The target was a peptidoglycan-binding protein from a Hyphomicrobiaceae bacterium: MLRILKLAAAALTVFAGSAIPALAKECKNDVVVAEGEPFISKNLGAYPSSLFAWRKAAGDKAGPGFKSWRVAEDRKIDCEQVNLEGKKRWVCTRSARPCQGIGGVEEKKFEFTRTLRRGDSGDDVKALQELLNGIGYELTVDGNYGRGTKEAVRDFQKRNGLSADGNFGPNTAEKMQAEA

The starting design was a 94-residue minibinder: QDFAGLSIEEAFQIIDSDLGRLYALEQAEDTEENRRAKQRLYERLQRRLYSLARREGLTPRQLRIIRQLLRFLEERQEEDEAEERRRRRARRRR

Predicted starting complex, target first:
């Protein structure tokens, strides 16, 4: 009994746990520090330059899922003027502990590209399955629009006052992104 | 119509000022009023940068600045949209 329950819980944990990691950020203990390029203007150049420098450094040191400044911890931006070759320039430096947000990757905006229906497959179907799991459904993310995906879309449509045909069209996509 | 009668340098000064206001709002309290003000600034800055990018006489350095700012603004907007989705999910779980 305990061995069977542990196996069932482990299998369920693999499916359910990987669907909603946004509630538990993973953060590195080490601070990543990055200096941007020097610019005459702080606002036009040095400030945004430091963001891109930090994103590159965080990705290089911690992995591509850790590049988001928004979810990083202990964020600090310091800007100062320095003299370079007789001219004043602004340089901004960013420091933060890189963190991994939703699912260990950067949160991505869902892009609607086409109506999806039963029988369709591809990365866009994977993205739909991830979106549905993010709002409380429990689908295998296999990139195949099967019976389970159709039923989840139909249920969402019904709960939201849409035509419940089980097809993921533009009206359903708009409503689902608003709920996510 | 944006920047009508202004030099390229004058247009960059206006954008510089708008960015300064945006950065101040990023440090301000996270209220609905401040979020709406940020959204208005994103839209205005993007419109103005696209208008400026079409001017004749821009140097390659000026074009690089414009492209970098547009990329920066897109990432800031994406961050704000992601946070708003998070707020909606949190309210539903309560």
């Amino acid at each position: 009994m305990l061995r069977i329950l542990k196996l069932a819980a482990a299998a369920l944990t693999v499916f359910a746990g990987s669907a909603i990691p946004a509630l538990a950020k993973e953060c590195k203990n080490d601070v990543v520090v990055a200096e941007g390029e020097p610019f005459i203007s702080k606002n036009l150049g040095a400030y945004p330059s430091s963001l891109f420098a930090w994103r590159k450094a965080a990705g290089d040191k911690a992995g591509p899922g850790f590049k988001s400044w928004r979810v990083a911890e202990d964020r600090k931006i310091d800007c100062e003027q320095v003299n370079l070759e007789g001219k004043k320039r602004w340089v901004c430096t960013r420091s933060a502990r890189p963190c991994q947000g939703i699912g260990g990757v950067e949160e991505k905006k869902f892009e609607f590209t086409r109506t999806l229906r039963r029988g369709d497959s591809g990365d866009d179907v994977k993205a739909l399955q991830e979106l549905l799991n993010g709002i409380g459904y429990e689908l295998t993310v296999d990139g195949n629009y099967g019976r389970g995906t159709k039923e989840a879309v139909r249920d969402f449509q019904k709960r939201n006052g849409l035509s419940a045909d089980g097809n993921f069209g533009p009206n359903t996509a708009e409503k689902m992104q608003a709920e996510a | 119509q944006d920047f009508a009668g202004l030099s390229i340098e004058e247009a960059f000064q206006i954008i510089d000022s708008d960015l300064g206001r945006l950065y101040a709002l990023e440090q301000a309290e996270d209220t609905e009023e401040n979020r709406r003000a940020k959204q208005r600034l994103y839209e205005r800055l993007q419109r103005r940068l696209y208008s400026l990018a079409r001017r004749e006489g821009l140097t390659p350095r000026q074009l690089r600045i414009i492209r970098q700012l547009l990329r920066f603004l897109e990432e800031r907007q994406e961050e704000d949209e992601a946070e708003e989705r998070r707020r909606r999910r949190a309210r539903r779980r309560r």

The site combined a target loop carrying S41, N43, L44 and G45 with a helical face presenting Y47, P48, L51, F52 and R55, bordered by W69, R70 and I77. The binder approached it with its first and third helices. All structures and effects described here came from computational prediction, and none was confirmed by experiment. Swaps always refer to binder residues.

## Mutant 1: D16T

Introduced into the starting design, D16T gave a severely compromised predicted affinity. D16, on the binder's first helix, had hydrogen-bonded to target S41 and N43, made a backbone hydrogen bond with N43, and rested against N43 and L44. The mutant could not be placed reliably on the target. Threonine lacks the carboxylate's reach and charge, which suggested that the starting design depended on this polar anchor.

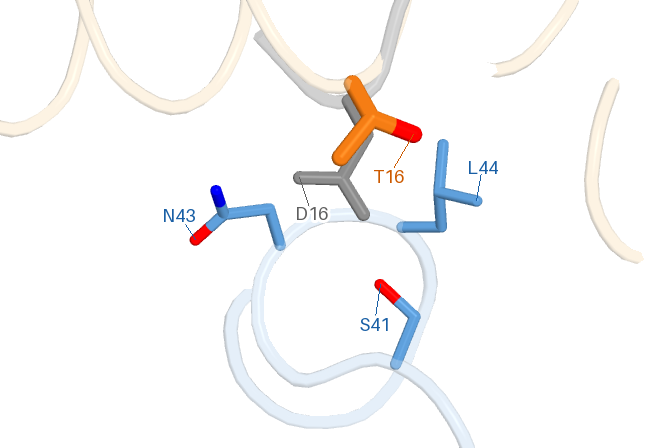
D16T laid onto the earlier pose near target S41, N43 and L44, with the old side chain gray, the new one orange and target residues blue. Only one of the repeated predictions is pictured each time, with dashes for its possible hydrogen bonds; the discussion ignores those that don't recur across predictions.

## Mutant 2: D16S/Q68W/R92A

The D16S/Q68W/R92A substitutions greatly reduced predicted affinity, and left no dependable model of the complex. Besides shortening D16, they altered the binder's third helix, where Q68 had hydrogen-bonded to the backbone of target G45 and leaned on F52, and R92 had formed a salt bridge with target E179. With several polar links changed at once, no single swap could be blamed.

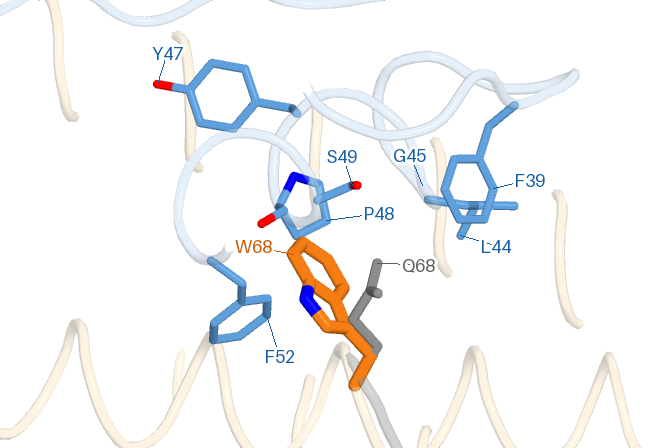
Q68W laid onto the earlier pose near target F39, G45, P48, S49 and F52.

## Mutant 3: D16L

Per the model, D16L lowered affinity sharply, and the binding mode became uncertain. Leucine is close to aspartate in size and might have suited the nearby target L44, but its side chain cannot hydrogen-bond to target S41 or N43. Filling the space was evidently not enough. The starting design stayed in place.

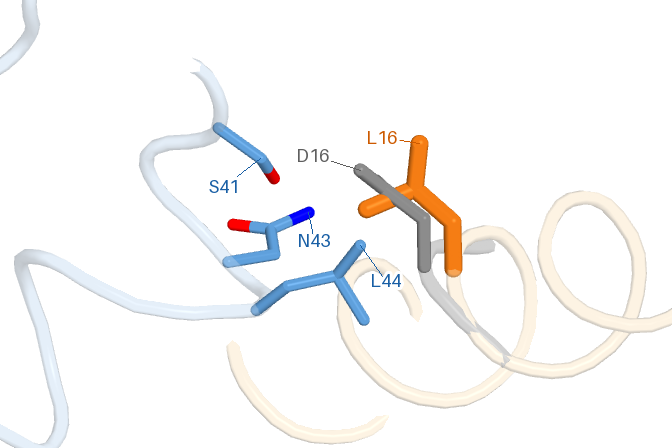
D16L laid onto the earlier pose near target S41, N43 and L44.

## Mutant 4: L69R

When L69R was applied, predicted binding fell steeply. L69, on the binder's third helix, had joined binder F12, I15 and L19 in surrounding target L44. No trustworthy pose emerged with arginine. A likely reason was the cost of bringing a charged group into a nonpolar cluster, where it would shed water without finding a compensating partner.

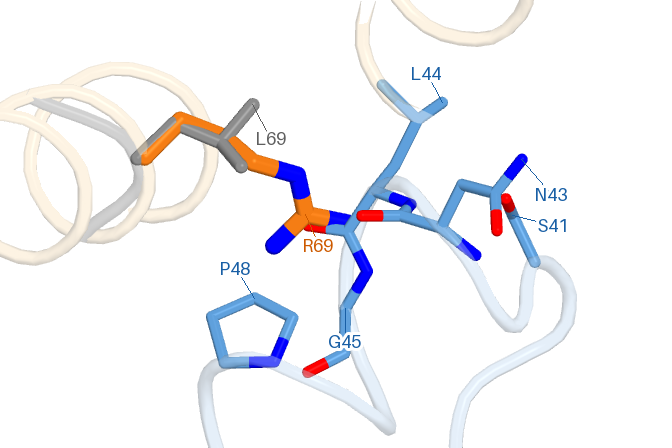
L69R laid onto the earlier pose near target L44, G45 and P48.

## Mutant 5: F72M

The F72M variant was predicted to bind less well than the starting design. F72, on the binder's third helix, had lain against target Y47, P48, L51 and F52, and with methionine the docking was no longer certain. Methionine is hydrophobic but slender and flexible, so this patch of rings and aliphatic groups seemed to prefer a broad, rigid partner.

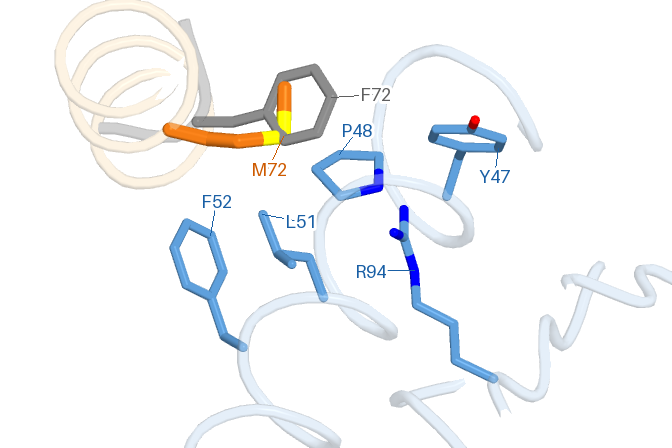
F72M laid onto the earlier pose near target Y47, P48, L51 and F52.

## Mutant 6: K38R

In the prediction, variant K38R behaved as a greatly improved binder, and it became the best design so far. K38, on the binder's second helix, had made no consistent contact with the target. Arginine lay near target R70, a pairing of like charges that would ordinarily repel. Elsewhere, binder E79 came to rest on target S68, while binder I15 lost touch with target L44. These contacts did not explain so large a gain.

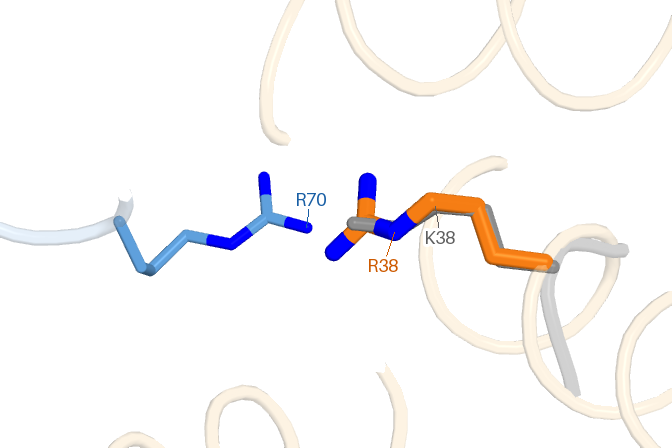
K38R near target R70, with the old binder laid onto the new pose.

## Mutant 7: D16S

Introduced into the K38R design, D16S left predicted affinity badly compromised, with no reliable placement on the target. Serine keeps a polar group but is neutral and shorter than aspartate, and probably could not reproduce its bonds to target S41 and N43. At this stage the rest of the interface apparently could not make up the loss. The swap alone could also have accounted for the result of mutant 2.

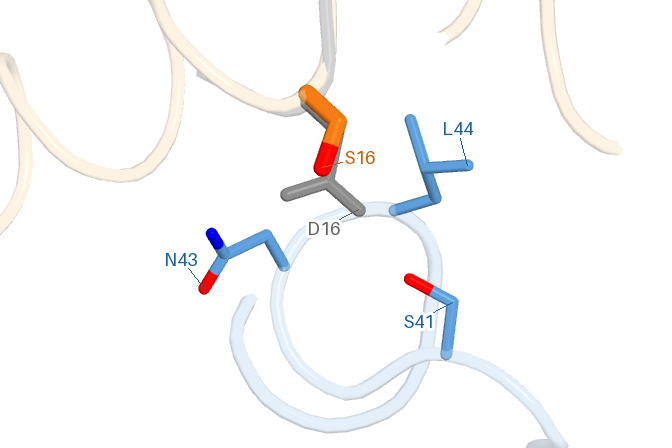
D16S laid onto the earlier pose near target S41, N43 and L44.

## Mutant 8: Q27N/Q68W/E75I

The Q27N/Q68W/E75I substitutions enhanced predicted affinity, and all three were carried forward with K38R as the best design so far. At binder position 68, tryptophan gave up the hydrogen bond to the backbone of target G45 but spread across F39, G45, P48, S49 and F52. At position 75, isoleucine traded a salt bridge with target R55 for nonpolar contact with that residue, while staying against F52. Position 27, on the first helix, only grazed target Y47 before and after.

Binder R76 also reached target L51, and binder E79 gained a hydrogen bond to the backbone of target W69. Wider hydrophobic coverage was a plausible source of the gain, although the swaps were not tested separately.

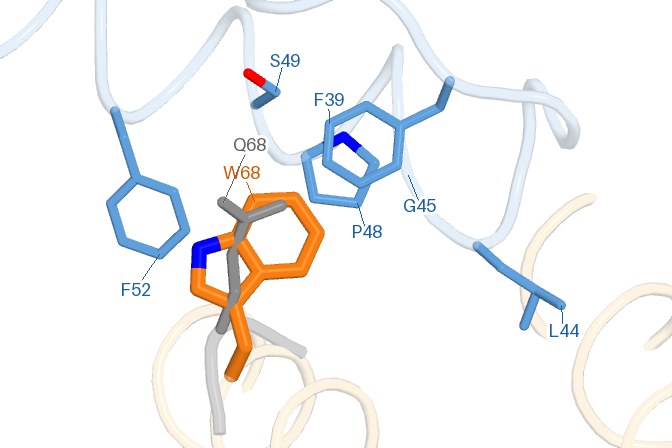
Q68W beside target F39, G45, P48, S49 and F52.

## Mutant 9: D16S

Per the model, D16S in this new background left affinity about the same, and it was not retained. Serine lost the side-chain hydrogen bonds to target S41 and N43 but kept the backbone bond with N43 and the contact with L44. The same swap had been very costly in mutant 7. The changes adopted since then had presumably made the interface less dependent on this anchor, showing how a residue's value can rest on the design around it.

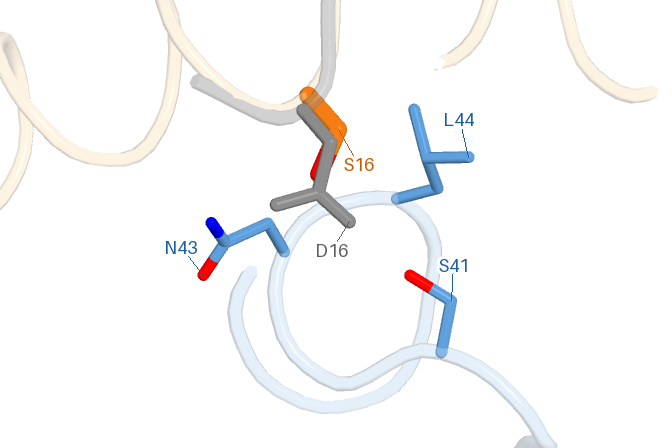
D16S beside target S41, N43 and L44.

## Mutant 10: I15V

With I15V applied, predicted binding stayed flat. I15, on the binder's first helix, was back in contact with target L44 in the best design so far, and valine kept that contact as the pose shifted. A slightly smaller branched hydrocarbon appeared to serve equally well, and isoleucine was kept.

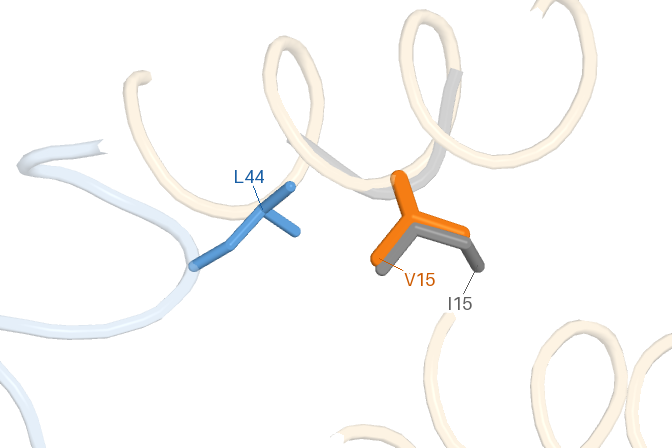
I15V beside target L44.

## Mutant 11: L19A/Y23F/R71E

The L19A/Y23F/R71E variant was predicted to bind more weakly and was set aside. Binder L19 had touched target N43 and L44, whereas alanine reached only N43. Binder Y23 had lain against target N43 and Y47 and hydrogen-bonded to the N43 backbone, whereas phenylalanine met Y47, I77 and C79. Binder position 71 stayed against target F52 despite its reversed charge.

In the shifted pose, binder E26 gained contact with target Y47 and I77 and a hydrogen bond to W69, but binder F12 left target L44. Thinner coverage of L44 may have outweighed the gains, though the individual effects were unresolved.

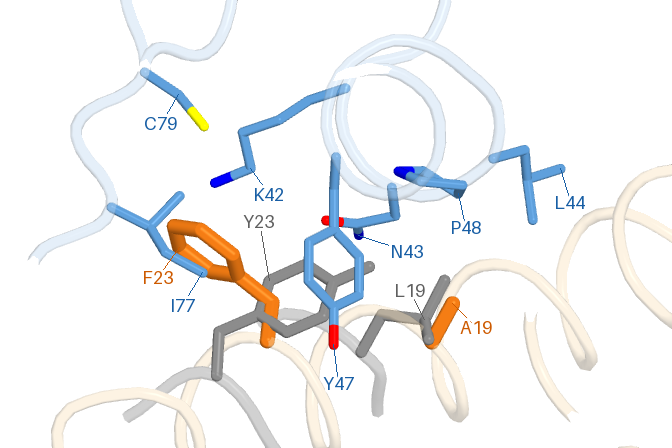
Y23F and L19A beside target N43, L44, Y47, I77 and C79.

## Mutant 12: W68Y/F72P/E79P

Variant W68Y/F72P/E79P behaved in the model as a severely compromised binder, without a credible pose. The swaps shrank the binder's ring at 68 and removed the one that had met target P48, L51 and F52. They also removed E79, which had formed a salt bridge with target R55, touched S68 and R70, and hydrogen-bonded to the backbone of W69 and R70. Proline interrupts helical hydrogen bonding, so the binder's third helix may itself have been distorted.

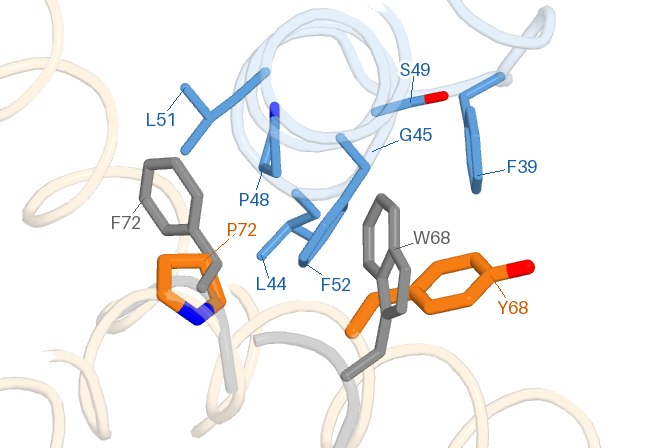
W68Y and F72P laid onto the earlier pose near target F39, P48, L51 and F52.

## Mutant 13: Y23S/I75K/E79Y

Introduced together, Y23S/I75K/E79Y gave a far lower predicted affinity and an uncertain binding mode. Serine removed the binder's ring from beside target Y47, lysine put a positive charge where I75 had met target F52 and R55, and tyrosine abolished the acid that had paired with R55. Poorer packing and charge repulsion were both plausible causes, but could not be separated.

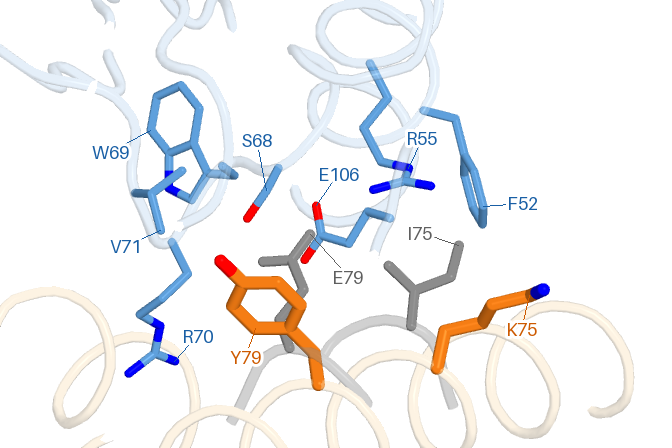
E79Y and I75K laid onto the earlier pose near target F52, R55, S68, W69 and R70.

## Mutant 14: F72L

The F72L substitution greatly reduced predicted affinity. Leucine still touched target P48 and F52 but no longer reached L51, and the pose shifted. Binder R76 also lost target L51 and came near the like-charged target R94, while binder E79 lost its hydrogen bonds to the backbone of target W69 and R70. Together with F72M, this suggested that the aromatic ring both filled the patch and positioned the helix for contacts farther along.

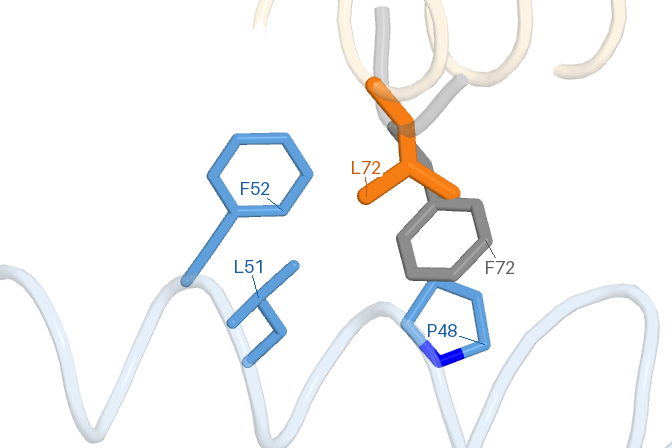
F72L beside target P48, L51 and F52.

## Mutant 15: R93T

Per the model, R93T made no appreciable difference to affinity, although the pose moved. Neither arginine nor threonine, near the binder's C-terminus, engaged the target consistently, so there was probably little to gain or lose. Arginine was kept.

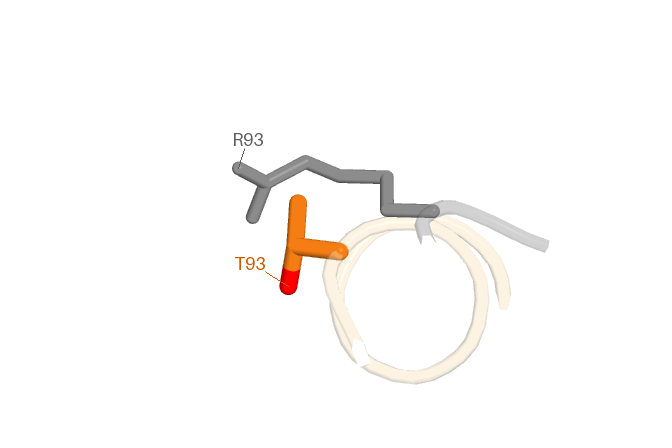
R93T with the old binder laid onto the new pose, and no target residue close enough to draw.

## Mutant 16: I75F/E79K/R89Q

When I75F/E79K/R89Q was applied, predicted binding dropped sharply and the complex could not be modelled with confidence. Binder R89 no longer had a stable target partner to lose. Lysine at 79, however, reversed the binder's charge beside target R55 and R70, and phenylalanine at 75 added bulk against target F52 and R55. Repulsion was a reasonable suspect, but crowding could not be excluded.

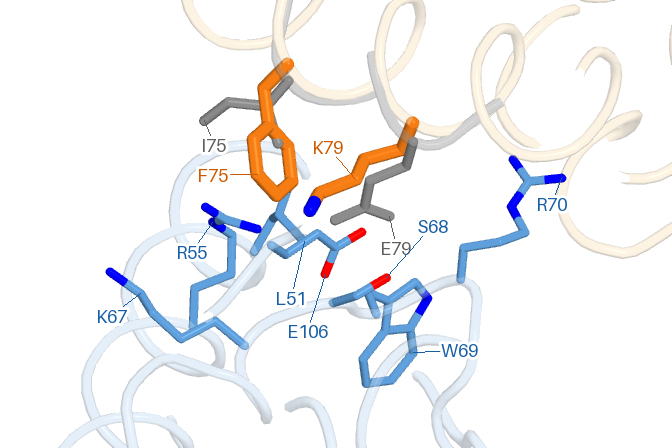
E79K and I75F laid onto the earlier pose near target L51, R55, W69 and R70.

## Mutant 17: Y23L

The Y23L variant was predicted to bind better and became the best design so far. Leucine gave up tyrosine's contact and hydrogen bond with target N43, stayed against Y47 and reached I77. As the pose shifted, binder L22 and E26 settled against target Y47, and E26 hydrogen-bonded to target W69. A compact nonpolar side chain may have let the first helix fit more closely here. Mutant 11 had shown a similar rearrangement, but with accompanying swaps and weaker coverage of target L44.

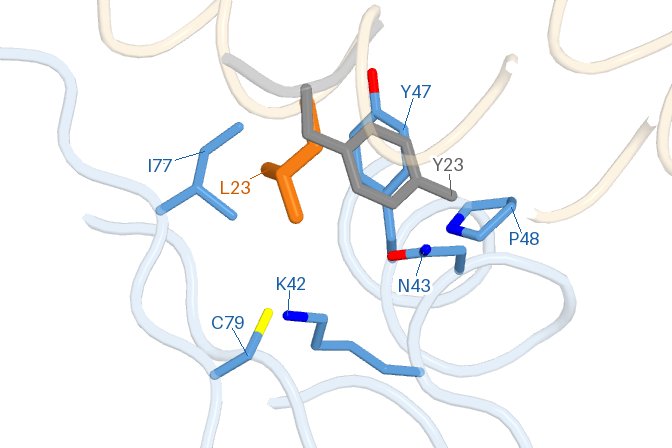
Y23L beside target N43, Y47 and I77.

## Mutant 18: Y50R

Variant Y50R behaved in the prediction much like the best design so far and was not adopted. Position 50, on the binder's second helix, had no persistent target contact with either side chain, which probably explained why so large a chemical change mattered so little.

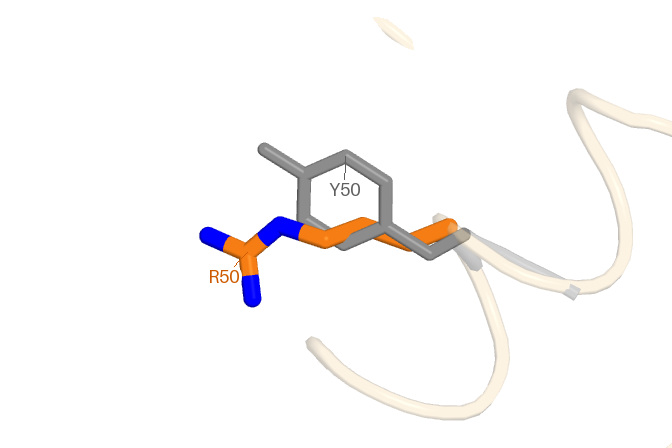
Y50R with the old binder laid onto the new pose, and no target residue close enough to draw.

## The resulting design

The overall best was mutant 17, carrying Y23L/Q27N/K38R/Q68W/E75I: QDFAGLSIEEAFQIIDSDLGRLLALENAEDTEENRRARQRLYERLQRRLYSLARREGLTPRQLRIIRWLLRFLEIRQEEDEAEERRRRRARRRR

Its interface was modelled with confidence, and its predicted binding was far better than that of the starting design.

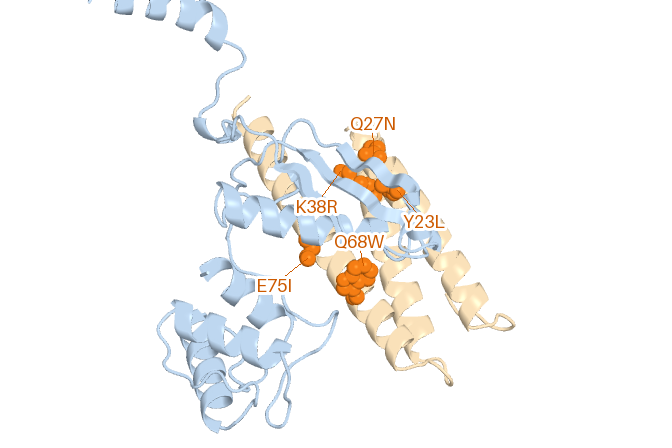
The final complex, with the target pale blue, the binder pale orange and side chains that differ from the start as orange spheres.

The predictions favored broad nonpolar coverage of the target's helical face. Binder F72 met target Y47, P48, L51 and F52, and neither methionine nor leucine could stand in for its ring. It was flanked by W68 and I75, which had arrived together with N27. Target L44 was enclosed by binder F12, I15, L19 and L69, with valine tolerated at 15, while leucine at binder position 23 suited target Y47 and I77.

Around this core, the favored design placed acids against polar and basic groups. Binder D16 bonded to target S41 and N43, although serine sufficed once the interface had improved. Binder E26 engaged target Y47, W69 and R94, E79 engaged target R55 and the backbone of W69 and R70, and D30 and D80 paired with target R70. Arginine was strongly preferred to lysine at binder position 38, for reasons the contacts left open.

The predictions argued against arginine at binder position 69, against losing the ring at 72, and against replacing D16 while the rest of the interface was weak. Less directly, since the evidence came from combined swaps, they also disfavored trimming L19, putting proline in the third helix, and placing positive charge at 75 or 79 beside the target's arginines.